The starting design is a nanobody that sits against helices and neighbouring loops of the BRCT domain of Brevibacillus brevis DNA ligase. None of these binders has been made or assayed; structures and binding effects alike are computed.

Target: GADLPFSGKTIVLTGTLTQMSRQEAEEAIARLGGKVTGSVSKKTDLVIAGEKAGSKLEKAEKLGVAVMDEAGFLQVLESNA

Starting design: QVQLVETGGGLVQPGGSLRLSCAASGFTFRVFGMGWARQVPGKGLEWVSRIKPGGSTYYQDSVKGRFTISRDNAKSTVYLQMNSLKPEDTAVYYCAKLWYGEYGRAELWGQGTQVTVSS

A model of the two together, with the target as the first chain:
Amino acid sequence: GADLPFSGKTIVLTGTLTQMSRQEAEEAIARLGGKVTGSVSKKTDLVIAGEKAGSKLEKAEKLGVAVMDEAGFLQVLESNA
Amino acid sequence: QVQLVETGGGLVQPGGSLRLSCAASGFTFRVFGMGWARQVPGKGLEWVSRIKPGGSTYYQDSVKGRFTISRDNAKSTVYLQMNSLKPEDTAVYYCAKLWYGEYGRAELWGQGTQVTVSS
């Protein structure tokens, strides 16, 4: 419901995660109520950026979209484990 | 360098005990479920036991009451205490890091440790 950390949020993953595969991260986000999309837009609520994030991170900055690094993402996962 | 290193295997007589350890490094251990699977000669890989980040456990029926999985988050280590061992328990035992929230799926496997139960 509305009490999940990513409930109602459109999320983009960019860069390389060190703790899990991209597919695992997408499924984890889904379990926590979020929706992963491939492109950053004005509708994007959050970009989760791993190592060597590229143009999607630049686009998030230009559009004023919130950014979370992998450490922040892992904190959310841990708090909801 | 995400790693899982299993130790504690060996040769033991029926009715004996062994304790397997799996030292984990390179990831945030306390976030993920962990498990033990085994490769029995002539058969496929099968789950033996799994443990959630919070400590809830699962065991296959054939080992229930004989095997105990545990974890020490401070040491990033998962254990399998194996009691009342039977020849049927002979296998290579693998430690696994599980997918977040999916305790039947492994993200990473160790190299395995041989357990042989024989007279």
């Amino acid at each position: 419901g509305a009490d999940l950390p990513f409930s109602g949020k459109t999320i983009v993953l960019t860069g390389t995660l060190t703790q899990m595969s991209r597919q695992e991260a997408e499924e984890a986000i889904a379990r926590l109520g979020g929706k992963v999309t491939g492109s950053v837009s004005k509708k994007t609520d959050l970009v989760i950026a791993g190592e060597k994030a590229g143009s999607k991170l630049e686009k998030a900055e230009k559009l004023g979209v919130a950014v979370m690094d992998e450490a922040g993402f892992l904190q959310v996962l841990e708090s909801n484990a | 360098q995400v790693q899982l290193v299993e130790t504690g295997g060996g040769l033991v007589q029926p009715g004996g005990s062994l304790r397997l350890s799996c030292a984990a490094s390179g990831f945030t251990f306390r976030v993920f479920g962990m498990g033990w699977a085994r490769q029995v000669p002539g058969k496929g890989l099968e789950w033996v036991s799994r443990i959630k980040p919070g400590g809830s456990t699962y065991y296959q029926d054939s080992v229930k009451g004989r095997f105990t999985i545990s974890r020490d988050n401070a040491k990033s280590t998962v254990y399998l205490q194996m009691n009342s061992l039977k020849p049927e328990d002979t296998a290579v035992y693998y430690c696994a890091k599980l997918w977040y929230g999916e305790y039947g799926r492994a993200e990473l496997w160790g190299q395995g440790t041989q357990v042989t139960v024989s007279s």

Numbering is sequential along each chain, not by antibody convention. In CDR1, Thr28 hydrogen-bonds to target Gln19, Arg30 and Val31 meet target Glu78, and Phe32 rests on target Met20. In CDR2, Pro53 touches target Ala81. CDR3 lays Trp99 and Tyr100 against the helices, while its Glu102 and Arg105 form salt bridges with target Arg31 and Glu27, respectively. Each candidate is made from, and compared with, the working design: the best so far.

## Candidate 1

Q: Is this binder improved by G101Y?

A: It appears not; predicted binding worsens greatly. The backbone of binder Gly101 hydrogen-bonds to target Arg31, and the variant has no reliable pose. This close approach may leave no room for a ring.

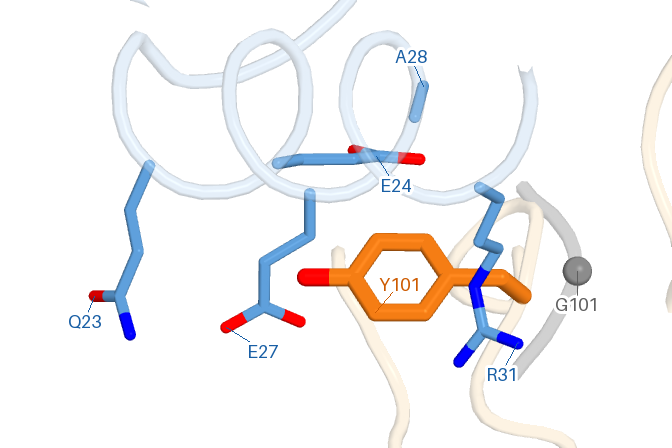
G101Y laid onto the earlier pose near target Glu27 and Arg31, with the old side chain gray, the new one orange and target residues blue. Throughout, dashed lines are the polar contacts of just the one model drawn; the text goes by what most predictions agree on, which may be fewer bonds.

## Candidate 2

Q: Do T28S and L98N weaken or strengthen association with the target?

A: They are predicted to weaken it sharply. Binder Thr28 hydrogen-bonds to target Gln19, while binder Leu98 only grazes target Glu24. The variant cannot be placed confidently, and neither substitution can be singled out.

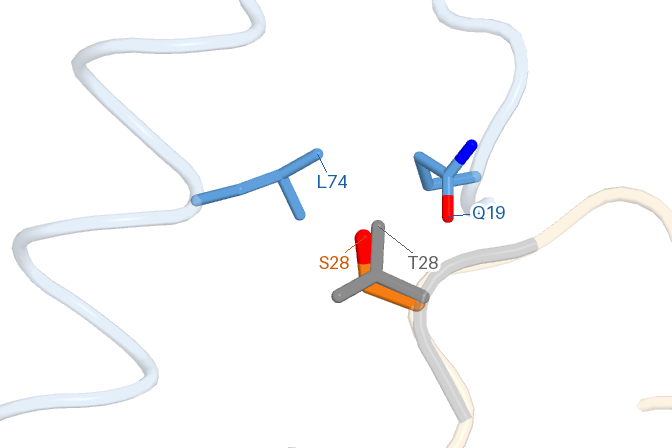
T28S laid onto the earlier pose, with target Gln19 and Leu74.

## Candidate 3

Q: Do Y100R and G101S impair binding?

A: Yes, modelled binding is severely impaired. Binder Tyr100 lies against target Ala28, Leu77 and Ala81, a nonpolar patch probably ill suited to arginine. Serine may also crowd the glycine position. No dependable pose emerges.

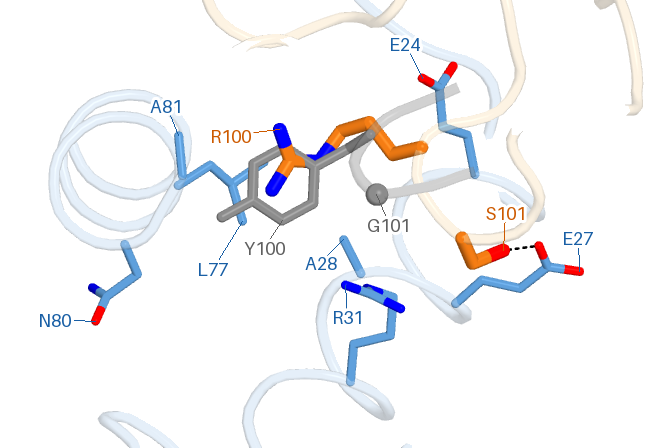
Y100R and G101S, with target Ala28, Arg31 and Leu77.

## Candidate 4

Q: Is the variant with K97Q and W99K worth pursuing?

A: No, it is expected to bind far worse. Binder Lys97 hydrogen-bonds to the target's Gln19 backbone, and binder Trp99 covers target Gln23, Glu24 and Glu27. The new pose is uncertain, but lysine may replace a broad ring poorly, even beside acidic residues.

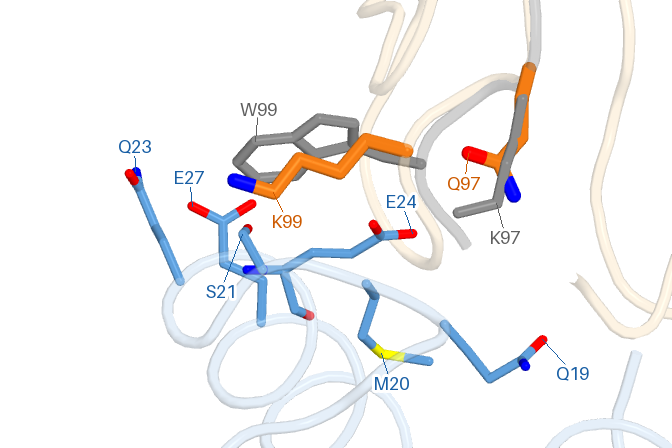
K97Q and W99K laid onto the earlier pose, with target Gln19, Gln23, Glu24 and Glu27.

## Candidate 5

Q: Is the binder improved by Y100F?

A: It appears not; computed binding is much worse. Phenylalanine lacks the hydroxyl through which binder Tyr100 bonds to the backbone of target Leu77 and Asn80. That anchor may matter in this setting, though no trustworthy pose confirms it.

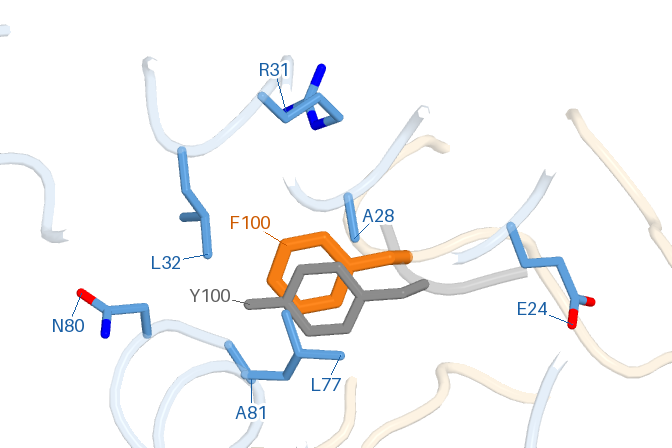
Y100F, with target Leu77, Asn80 and Ala81.

## Candidate 6

Q: Do Y100F and E102D together weaken or strengthen the association?

A: Neither, by prediction, so the working design stays. Binder Phe100 loses the hydroxyl bonds but reaches target Leu32, binder Asp102 keeps the salt bridge to target Arg31, and binder Val31 gains target Leu77. Comparison with Y100F alone suggests that the shorter acid compensates, so the hydroxyl is not indispensable.

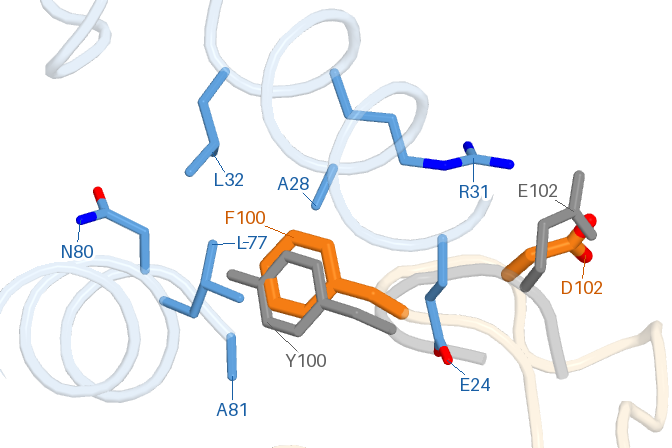
Y100F and E102D, with target Arg31, Leu32 and Leu77.

## Candidate 7

Q: Do F27S and G101E impair binding?

A: Yes, predicted binding suffers heavily, and no convincing pose remains. Binder Phe27 only brushes target Gln19, whereas binder Gly101 bonds to target Arg31. The loop may need glycine's small size or flexibility, although the paired substitution clouds that inference.

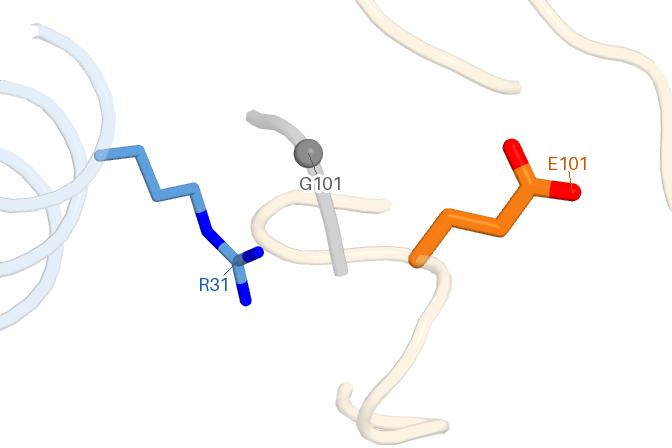
G101E laid onto the earlier pose, with target Arg31.

## Candidate 8

Q: Is the variant with W99H and Y100M worth pursuing?

A: No, it is modelled to bind far worse. Binder Trp99 and Tyr100 together spread across both target helices. A smaller ring and a flexible chain plausibly cover them less well, but the new contacts cannot be assigned reliably.

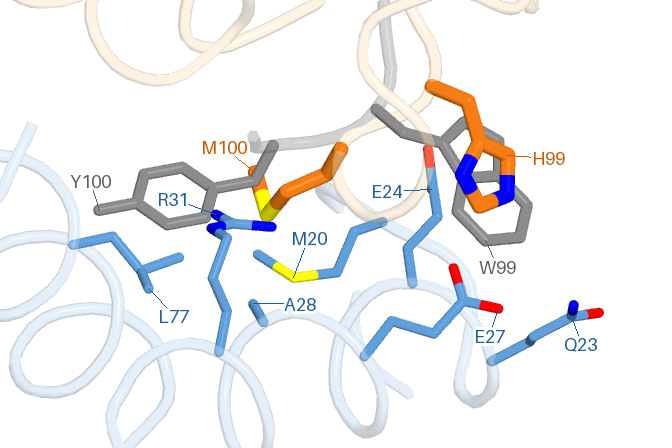
W99H and Y100M, with target Gln23, Glu27, Ala28 and Leu77.

## Candidate 9

Q: Is the binder improved by R30Y and L98K?

A: It appears not; expected binding falls steeply. Tyrosine cannot reproduce binder Arg30's salt bridge to target Glu78, and lysine puts a charge where binder Leu98 hardly meets the target. With the pose unresolved, either could be responsible.

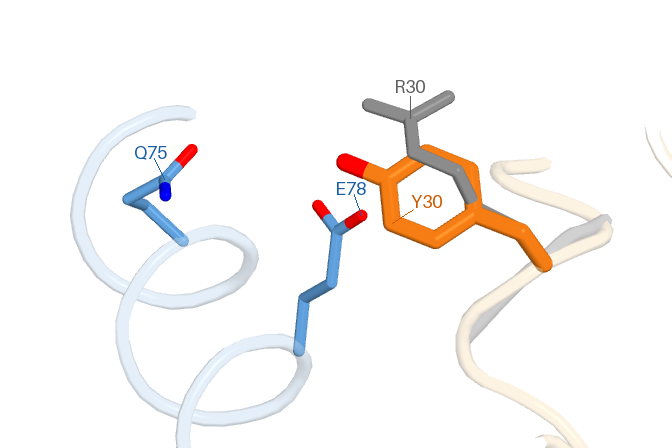
R30Y laid onto the earlier pose, with target Gln75 and Glu78.

## Candidate 10

Q: Do V31I and E102D weaken or strengthen the association?

A: They are predicted to strengthen it, and both enter the working design. Binder Ile31, a carbon larger than valine, keeps target Glu78 and reaches nonpolar target Leu77. Binder Asp102 retains the bridge to target Arg31, and binder Phe27 settles against target Gln19. Better packing may outweigh two new like-charge approaches: binder Asp102 to target Glu27, and binder Arg105 to target Arg31. Neither substitution earns sole credit.

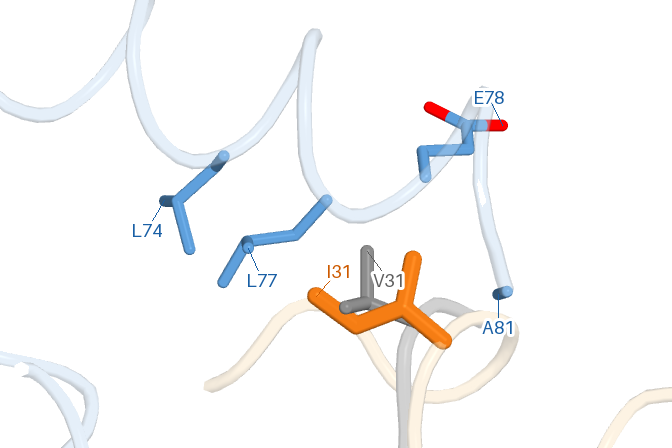
V31I, with target Leu74, Leu77 and Glu78.

## Candidate 11

Q: Does E107S impair binding?

A: No, it improves computed binding and is carried forward. Binder Glu107 sits near target Glu24, another acid, which the neutral serine only skims. Binder Lys97 now forms a salt bridge with that glutamate, and binder Tyr100 adds a hydrogen bond to the target's Ala81 backbone. Relief of repulsion is the likely explanation.

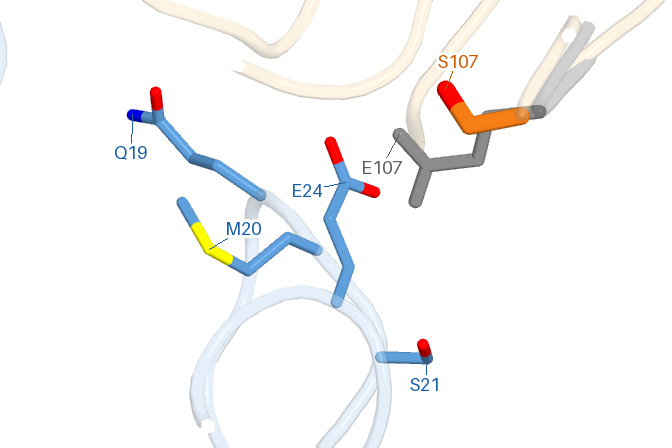
E107S, with target Ser21 and Glu24.

## Candidate 12

Q: Is the variant with F32Y and R105H worth pursuing?

A: No, it is predicted to bind much worse. Binder Tyr32 trades packing against target Met20 for a hydrogen bond to target Glu24, and binder His105 loses the salt bridge to target Glu27. The pose shifts, rearranging CDR1's contacts around target Gln19. The new hydrogen bonds apparently do not repay these losses.

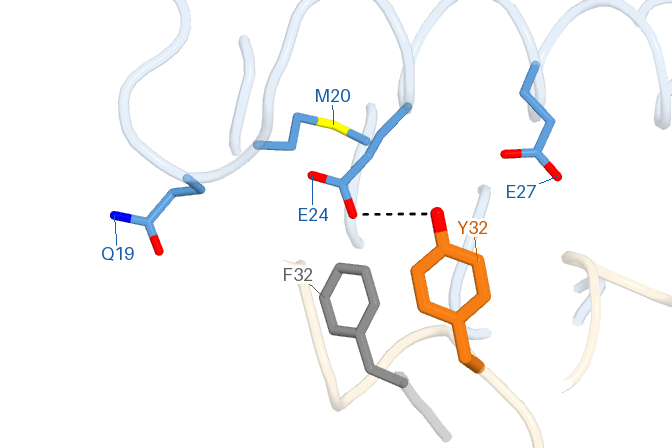
F32Y, with target Gln19, Met20 and Glu24.

## Candidate 13

Q: Is the binder improved by Y100F and D102Y?

A: It appears not; modelled binding drops sharply. Binder Phe100 gains target Leu32 but gives up hydrogen bonds to target Leu77, Asn80 and Ala81. Binder Tyr102 scarcely meets target Arg31, and binder Lys97 releases target Gln19. Phenylalanine may be tolerable only with the aspartate's support, as in candidate 6.

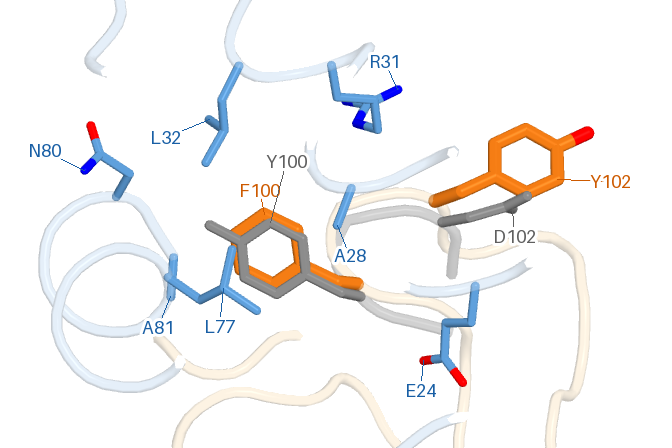
Y100F and D102Y, with target Arg31, Leu32 and Asn80.

## Candidate 14

Q: Do T28Q and Y100W weaken or strengthen the association?

A: They are expected to strengthen it, and both join the working design. Binder Trp100 keeps tyrosine's packing partners, adds target Arg31, Leu32 and Asn80, and still hydrogen-bonds to the target's Leu77 backbone. Binder Gln28 keeps its backbone bond to target Gln19, exchanging the side-chain bond for contact with target Leu74. The pair's broader packing seems to outweigh the lost hydrogen bonds and the loss of binder Lys97's bridge to target Glu24.

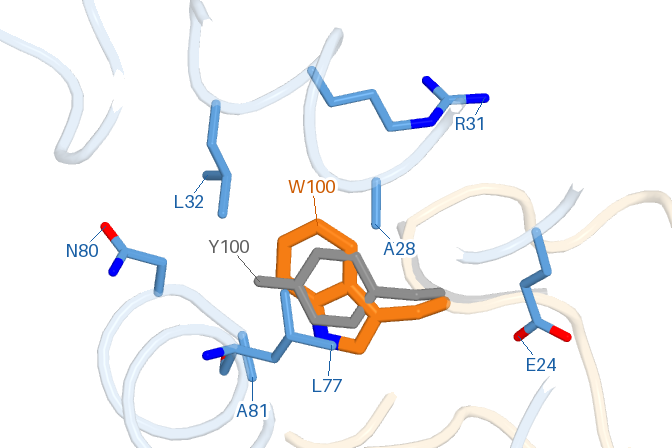
Y100W, with target Ala28, Arg31, Leu32 and Leu77.

## Candidate 15

Q: Do I31L and S107K impair binding?

A: Yes, predicted binding is badly impaired. Binder Ile31 by now touches target Leu74, Leu77 and Glu78; leucine keeps only the last, perhaps because it branches differently. Binder Lys107 forms no salt bridge with target Glu24. Binder Phe27 and Lys97 also lose contacts with target Gln19, and binder Gln28 leaves target Leu74.

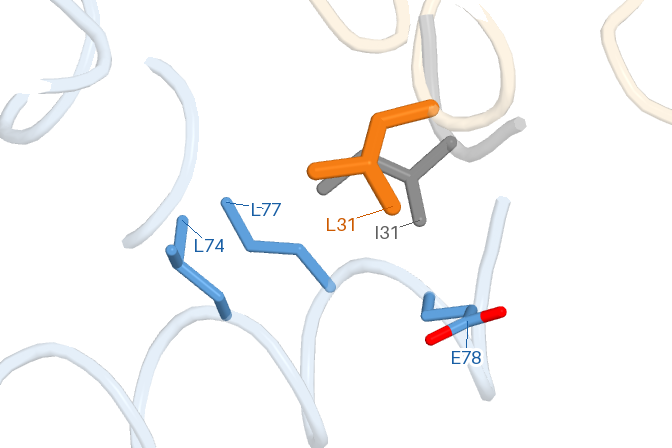
I31L, with target Leu74, Leu77 and Glu78.

## Candidate 16

Q: Is the F32S variant worth pursuing?

A: No, it is computed to bind far worse. Binder Phe32 rests on target Met20, whereas serine finds no lasting partner. Binder Phe27, Gln28 and Lys97 lose contacts too, although Lys97 regains its bridge to target Glu24. The ring probably both covers the methionine and steadies its neighbours.

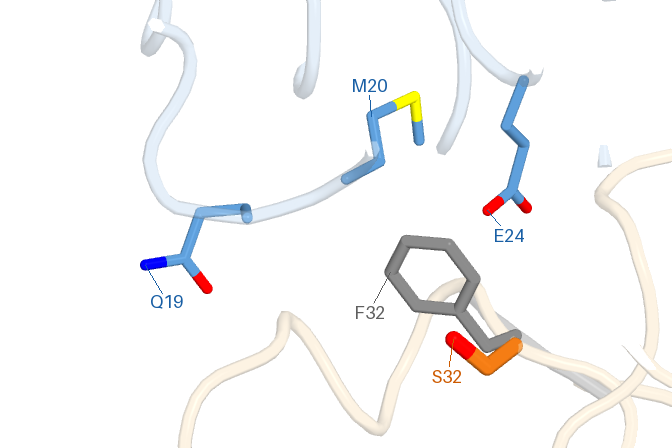
F32S, with target Gln19, Met20 and Glu24.

## What the target favors

The best design is candidate 14, which carries T28Q, V31I, Y100W, E102D and E107S. It is predicted to bind far better than the start, with a confidently modelled interface.

Final design: QVQLVETGGGLVQPGGSLRLSCAASGFQFRIFGMGWARQVPGKGLEWVSRIKPGGSTYYQDSVKGRFTISRDNAKSTVYLQMNSLKPEDTAVYYCAKLWWGDYGRASLWGQGTQVTVSS

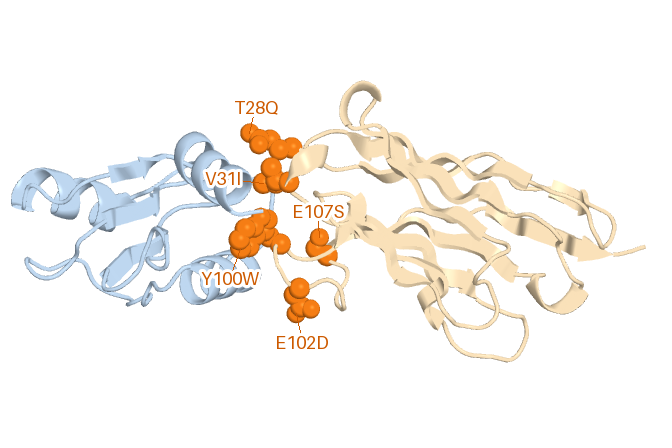
The whole final complex, with the target pale blue, the binder pale orange and side chains that differ from the start as orange spheres.

The predictions favor broad aromatic rings at binder positions 99 and 100, the latter ideally able to donate a hydrogen bond to the target's Leu77 backbone, followed by glycine at 101. In CDR1, they favor isoleucine at 31 against target Leu74 and Leu77, phenylalanine at 32 over target Met20, and Phe27 and Gln28 beside target Gln19.

Around this core, the favored charges are complementary: binder Arg30 with target Glu78, binder Asp102 with target Arg31, and binder Arg105 with target Glu27. Binder Lys97 supplies a hydrogen bond to the target's backbone, and a small neutral residue suits binder position 107.

The predictions argue against an acid beside target Glu24, a side chain at binder position 101, smaller replacements for the central rings, and loss of the salt bridges from binder positions 30, 102 and 105. Several of these preferences rest on paired substitutions, so they are less certain for any one residue.